# Fitting a nanobody to an acidic protein surface

Our starting design is a 125-residue nanobody, modelled against a transporter-associated domain-containing protein from Verrucomicrobiota.

Target sequence: MDNIMAELVGDIHDEFDEEEETDFLRINQEEFVVEGGLSLNELSDHEPAIDLESGEVSTIGGYIVQQLGHLPDPGEKIEVEGFEAIVTSTDGRRIEQLRFVKLPEEVQEDHEVEAS

Starting nanobody: DVQLVESGGGLVQPGGSLRLSCAASGRTYDIYKVGWFRQAPGKAREFVVAINNDGDTKDAVSLEGRFTISRDNAKNTVYLQINSLRPEDTAVYYCASKTPDTSPPTGKIVLETYWGQGTLVTVSS

Numbering is sequential along each chain, not by an antibody scheme. Every structure and every shift in binding here is computed rather than measured.

The binder's CDR3 loop lies along a target strand, with Ile109 and Leu111 making backbone hydrogen bonds to target Thr22 and Glu20. Binder Lys33, Phe37, Ala96 and Lys98 gather around target Phe16, and several binder lysines pair with target glutamates. Each round alters the best design so far, the parent sequence.

## Round 1

Problem: How does G107Q+K108H alter the way the binder recognises the target?

Solution: Predicted recognition worsens, so the parent stays. Binder Gly107 and Lys108 hydrogen-bond through their backbones to target Gln97, and Lys108 forms a salt bridge with target Glu21. Histidine, mostly neutral, may forfeit that bridge, but the variant cannot be placed reliably.

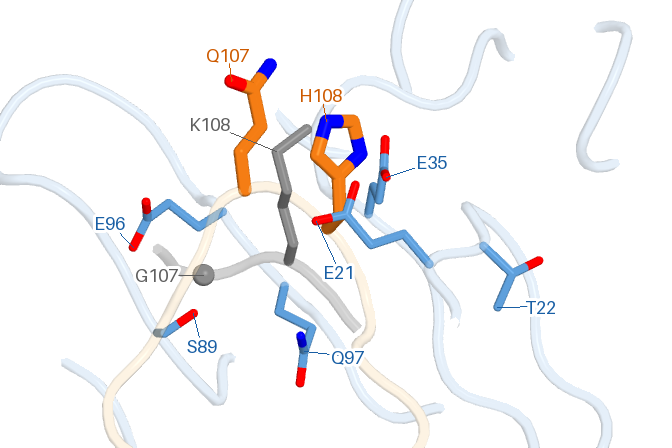
G107Q+K108H near target Glu21, Glu35 and Gln97, with old side chains gray, new ones orange and target residues blue. These views use one predicted model apiece and draw its polar contacts as dashes; some don't hold up in repeat predictions, and the text doesn't count them.

## Round 2

Problem: Would N53E+K98N+I109K outcompete the parent sequence for the target?

Solution: No, it is predicted to lose. Binder Asn53 has no steady contact, but Lys98 pairs with target Glu20, and Ile109 nestles against target Leu25, Val33 and Val34. Burying a charge there or losing the salt bridge could hurt, though no dependable pose emerges.

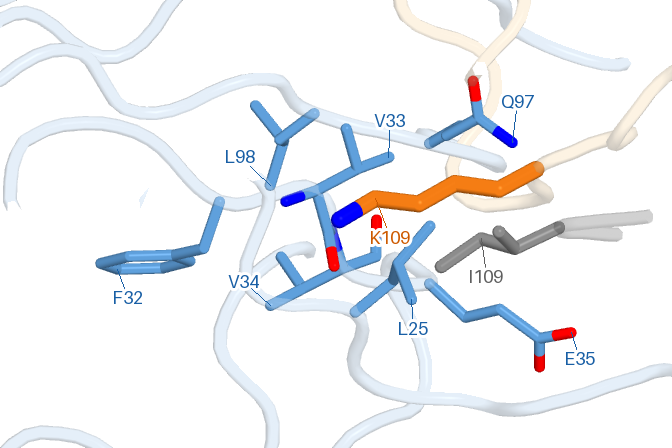
I109K overlaid on the parent's pose, near target Leu25, Val33 and Val34.

## Round 3

Problem: What's K58N+L111V likely to do to binding?

Solution: Enhance it, by prediction, and both changes carry forward. Binder Leu111 lies against target Glu20, whereas Val111, in a shifted pose, meets the nonpolar target Leu25. Binder position 58, previously free, brushes target Glu15, and binder Asp30 gains a salt bridge to target Arg99. Neither change can claim the credit alone.

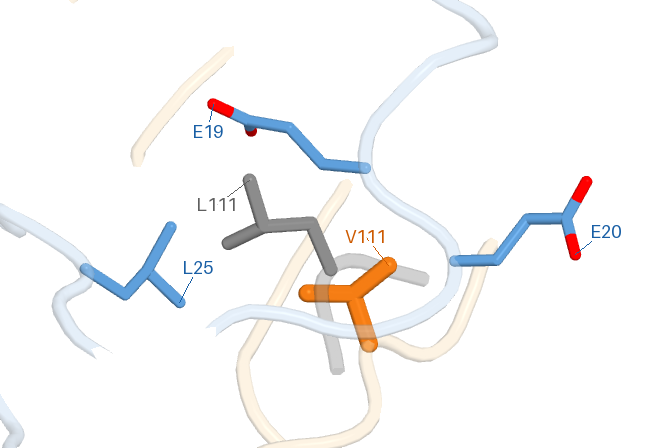
L111V beside target Glu19, Glu20 and Leu25.

## Round 4

Problem: Which direction does affinity move with N53T+A96Y+K98S?

Solution: Sharply downward in the prediction, so the parent stands. There, binder Asn53 hydrogen-bonds to the backbone of target Ile27, while binder Ala96 and Lys98 press against target Phe16. Tyrosine might crowd that ring and serine fall short of it, but the variant's placement is uncertain.

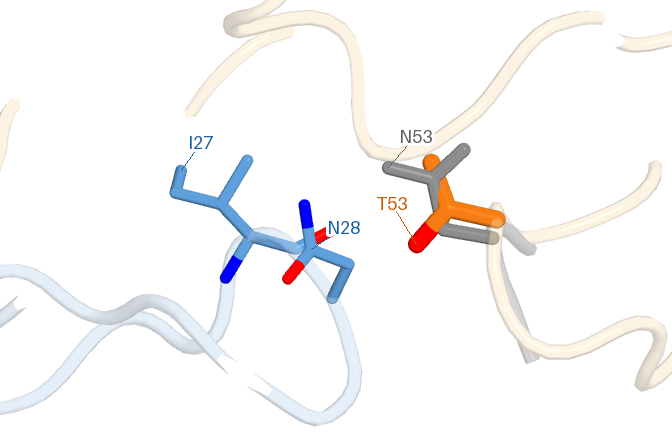
N53T overlaid on the parent's pose, near target Ile27 and Asn28.

## Round 5

Problem: Does K33S+I109F make this a weaker binder?

Solution: Yes, it is predicted to be far weaker, and no convincing complex forms. Serine removes most of the binder Lys33 side chain that rests on target Phe16. Phenylalanine, although hydrophobic, may be too bulky for binder Ile109's place beside target Leu25 and Val33.

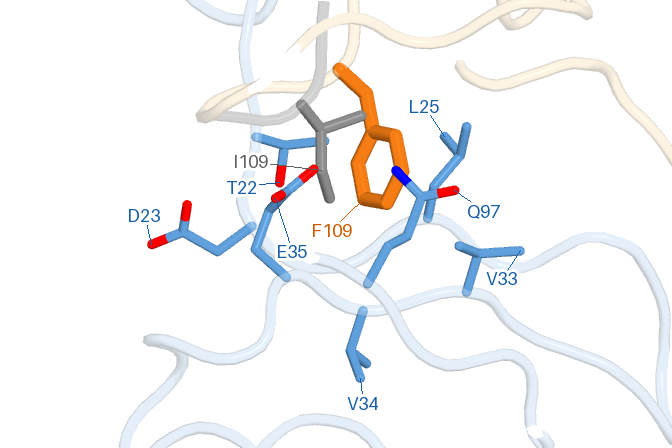
I109F among target Thr22, Leu25, Val33 and Val34.

## Round 6

Problem: How does P100I+T106S alter recognition of the target?

Solution: Modelled recognition improves, giving a new parent sequence. Binder Ile100 touches target Leu25 and Ile27 just as proline does, perhaps with a better nonpolar fit or a freer backbone. Binder Ser106 retains little of threonine's contact with target Glu96. Elsewhere, binder Asn53 and Asp56 gain hydrogen bonds to target Asn28 and Gln29, so the benefit may be indirect.

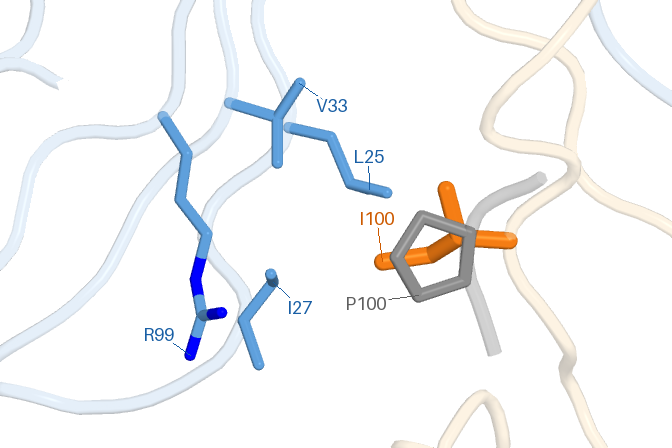
P100I near target Leu25, Ile27 and Val33.

## Round 7

Problem: Would P105Y+V111H outcompete the parent sequence?

Solution: No, it is expected to lose badly. Binder Pro105 only grazes target Glu96, but Val111 pairs its backbone with target Glu20 and leans on target Leu25. A polar ring could disturb that pairing, and losing proline could loosen the loop. No trustworthy pose settles the matter.

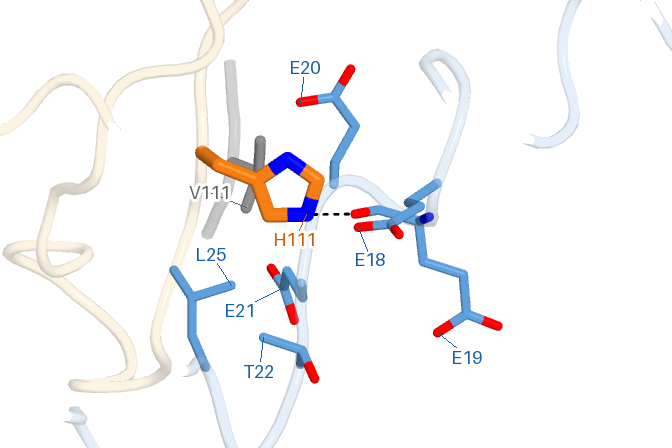
V111H near target Glu20, Thr22 and Leu25.

## Round 8

Problem: What's Y32L+I109M+V111I likely to do to binding?

Solution: Greatly diminish it, the prediction says, leaving the pose unresolved. All three original binder residues touch target Leu25, and Ile109 and Val111 also hold the strand pairing. The replacements are all nonpolar, which suggests that shape matters here as well as hydrophobicity.

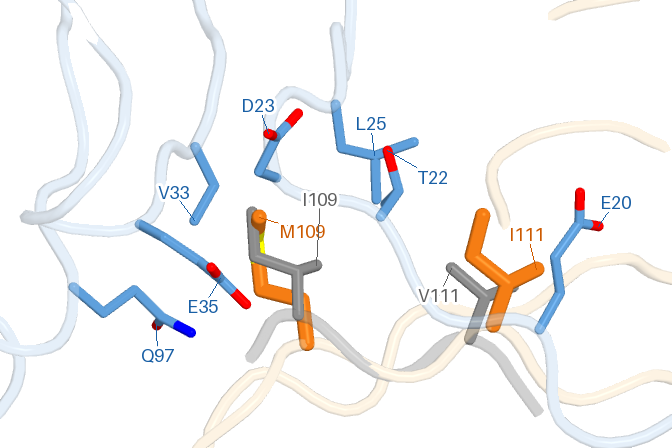
I109M+V111I near target Glu20, Thr22, Leu25 and Val33.

## Round 9

Problem: Which way does affinity move with D101S+Y114R?

Solution: Predicted affinity stays about level, and neither change is kept. Binder Asp101 and Tyr114 have no steady partners. Ser101 merely skims target Gln97 and Arg114 finds nothing lasting, so the altered charges seem to have little to act on in this pose.

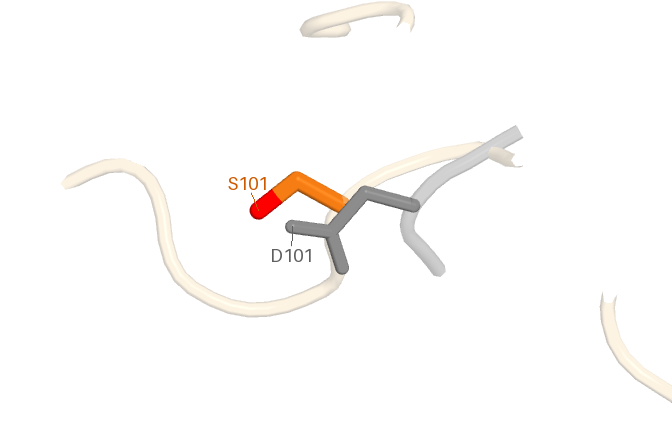
D101S, with no target residue close enough to draw.

## Round 10

Problem: Does S106D+T113I weaken the binder?

Solution: Yes, computed binding falls steeply. Binder Ser106 lightly touches target Glu96, and Thr113 is just within reach of target Glu15 and Phe16. Aspartate may be repelled by the nearby glutamate, but such faint contacts hardly explain so large a loss, and the variant has no reliable pose.

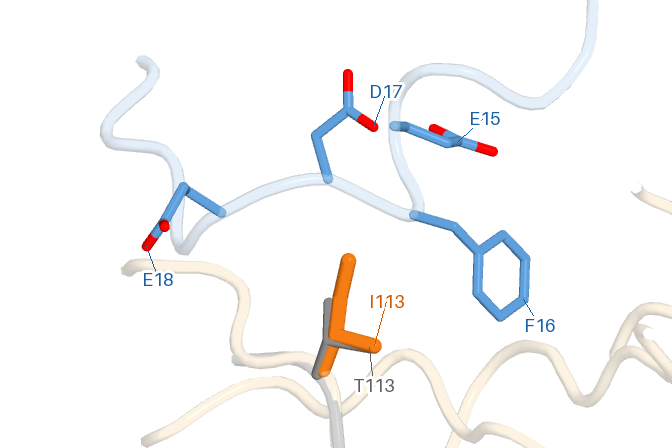
T113I overlaid on the parent's pose, near target Glu15, Phe16 and Glu18.

## Round 11

Problem: How does N58K+V111L affect recognition?

Solution: Predicted recognition is essentially unchanged, so the binder keeps Asn58 and Val111. Lys58 touches target Glu15 in place of Ile12. Leu111 keeps target Leu25 and adds Glu18, but loses the backbone bond to Glu20. Since this reverses round 3 at no clear cost, that pair's advantage apparently depends on the surrounding sequence.

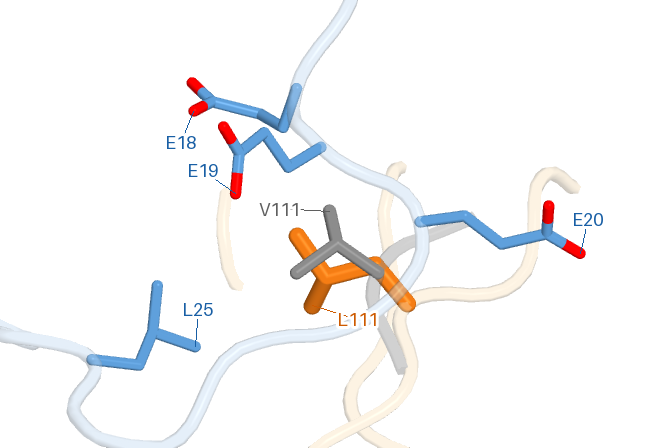
V111L beside target Glu18, Glu20 and Leu25.

## Round 12

Problem: Would G35K+A50L beat the parent sequence to the target?

Solution: No, it is predicted to fall far behind. Binder Gly35 sits at the edge of target Phe16, and Ala50 has no steady contact. Larger side chains could crowd the interface or the nanobody's own fold, although the complex is too uncertain to show either.

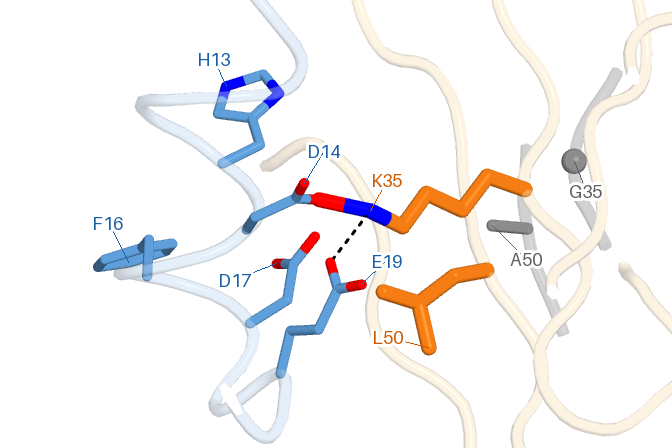
G35K+A50L near target Asp14, Phe16 and Asp17.

## Round 13

Problem: What's Y32F+K33L+Y114R likely to do to binding?

Solution: It is expected to enhance it, and all three changes join the parent. Binder Phe32 keeps tyrosine's contacts with target Leu25 and Ile27. The pose shifts, and Leu33 trades lysine's contacts with target Glu15 and Phe16 for Met5 and Leu8, nonpolar helix residues that suit leucine.

Binder Arg114, at a previously idle position, now forms a salt bridge with target Glu19 and a hydrogen bond to the backbone of target Glu18. It finds no partner in round 9, so its role probably depends on the new pose.

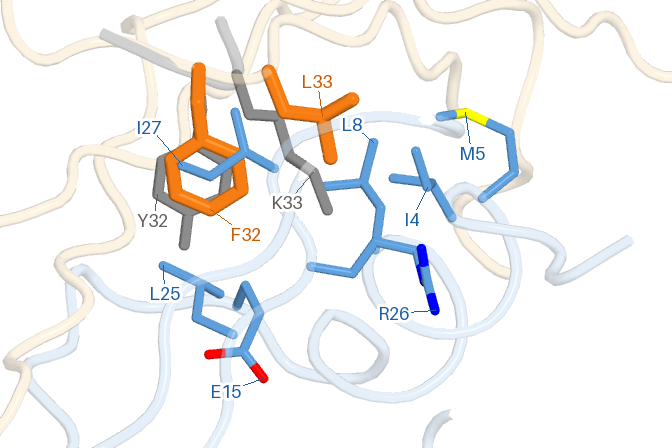
Y32F+K33L near target Met5, Leu8, Leu25 and Ile27.

## Round 14

Problem: Which direction does affinity take with I100V+G107H?

Solution: Neither; modelled affinity holds roughly steady and the parent remains. Binder Val100 keeps target Leu25 while exchanging Val33 for Ile27. His107 loses glycine's backbone bond to target Gln97, but binder Ile109 picks up contacts that may compensate.

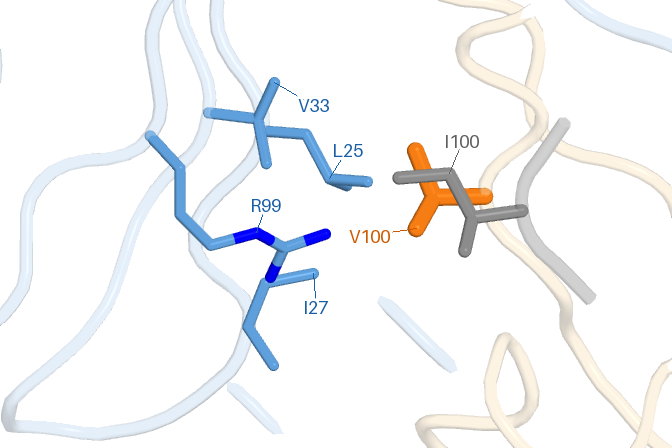
I100V near target Leu25, Ile27 and Val33.

## Round 15

Problem: Does P105K+I109V make for a weaker binder?

Solution: Yes, a much weaker one by prediction, with no settled pose. Binder Ile109 fits against target Thr22, Leu25, Val33 and Val34, and valine may underfill that space. Binder Pro105 has no steady contact, but its replacement could also contribute by reshaping the loop.

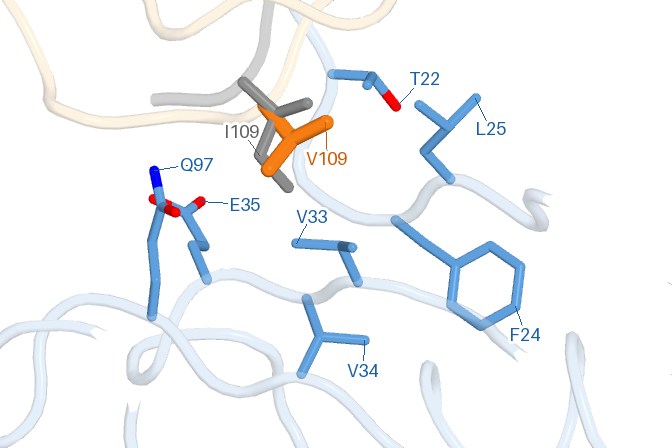
I109V overlaid on the parent's pose, near target Thr22, Leu25 and Val33.

## Round 16

Problem: How does N53S+E112K alter recognition?

Solution: Computed recognition improves, and both changes are kept. Binder Ser53 preserves asparagine's hydrogen bond to target Asn28. Binder Glu112 sits close to the like-charged target Glu19, whereas Lys112 keeps the contact without the repulsion. That relief is a plausible cause, though it is not tested alone.

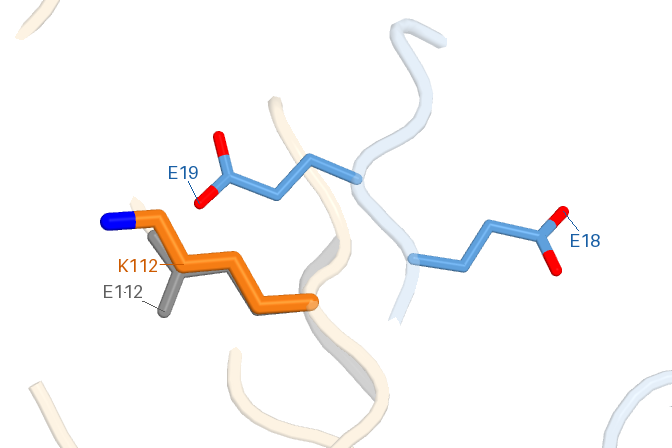
E112K beside target Glu18 and Glu19.

## Round 17

Problem: Would D56S+P105V outcompete the parent sequence?

Solution: Yes, it is predicted to, and it becomes the parent. Binder Asp56 brushes target Gln29, while Ser56 brushes target Asp2 and Met5. Position 105 stays out of steady contact. Shedding a negative charge may suit this acidic target, and binder Asn52 gains hydrogen bonds to target Ile27 and Asn28 as Ser53 loses its own. The direct contacts explain little.

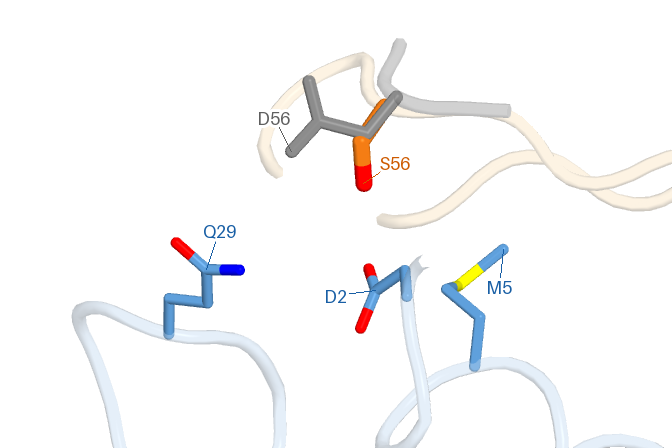
D56S near target Asp2, Met5 and Gln29.

## Round 18

Problem: What's D54N+N58F+T113K likely to do to binding?

Solution: Next to nothing in the prediction, so the parent stays. All three binder positions keep their partners and add more: Asn54 hydrogen-bonds to target Glu30, Phe58 reaches target Ala6, and Lys113 forms salt bridges with target Asp14 and Glu18. The cost of stripping water from charges, or binder Trp115's lost bond to target Phe16, may offset these gains.

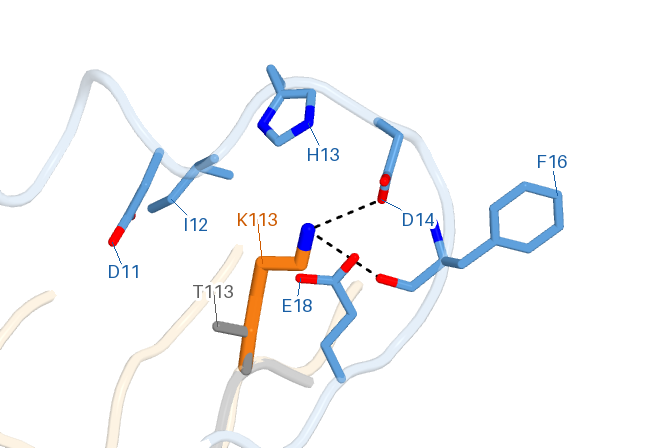
T113K near target Ile12, Asp14, Phe16 and Glu18.

## What this target wants

The best design comes from round 17. It has a confidently modelled interface and is predicted to bind far better than the start, carrying Y32F+K33L+N53S+D56S+K58N+P100I+P105V+T106S+L111V+E112K+Y114R.

Final nanobody: DVQLVESGGGLVQPGGSLRLSCAASGRTYDIFLVGWFRQAPGKAREFVVAINSDGSTNDAVSLEGRFTISRDNAKNTVYLQINSLRPEDTAVYYCASKTIDTSPVSGKIVVKTRWGQGTLVTVSS

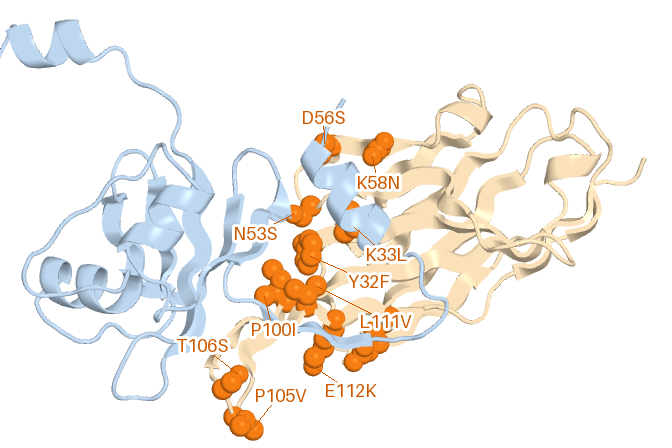
The whole final complex, with the target pale blue, the binder pale orange and side chains that differ from the start as orange spheres.

The predictions favor a CDR3 that pairs with the target's strand, joining the backbones of binder Ile109, Val111 and Thr113 to target Thr22, Glu20 and Glu18. Isoleucine is the safest choice at 109, since every variant replacing it fares worse, though always alongside other changes. Position 111 accepts valine or leucine, while variants with histidine or isoleucine there fare poorly.

Around this pairing, they favor nonpolar side chains on nonpolar patches: binder Phe32 and isoleucine or valine at 100 against target Leu25 and Ile27, and binder Leu33 against target Met5 and Leu8. Positive Lys112 and Arg114 on the binder suit target Glu19, polar Asn52 suits target Asn28, and framework Phe37 and Trp115 cover target Ile12.

They discourage bulk at binder positions 35, 50 and 96, shortening binder Lys98, and placing acids beside target glutamates, although each warning rests on combined changes. Extra contacts alone do not ensure stronger predicted binding.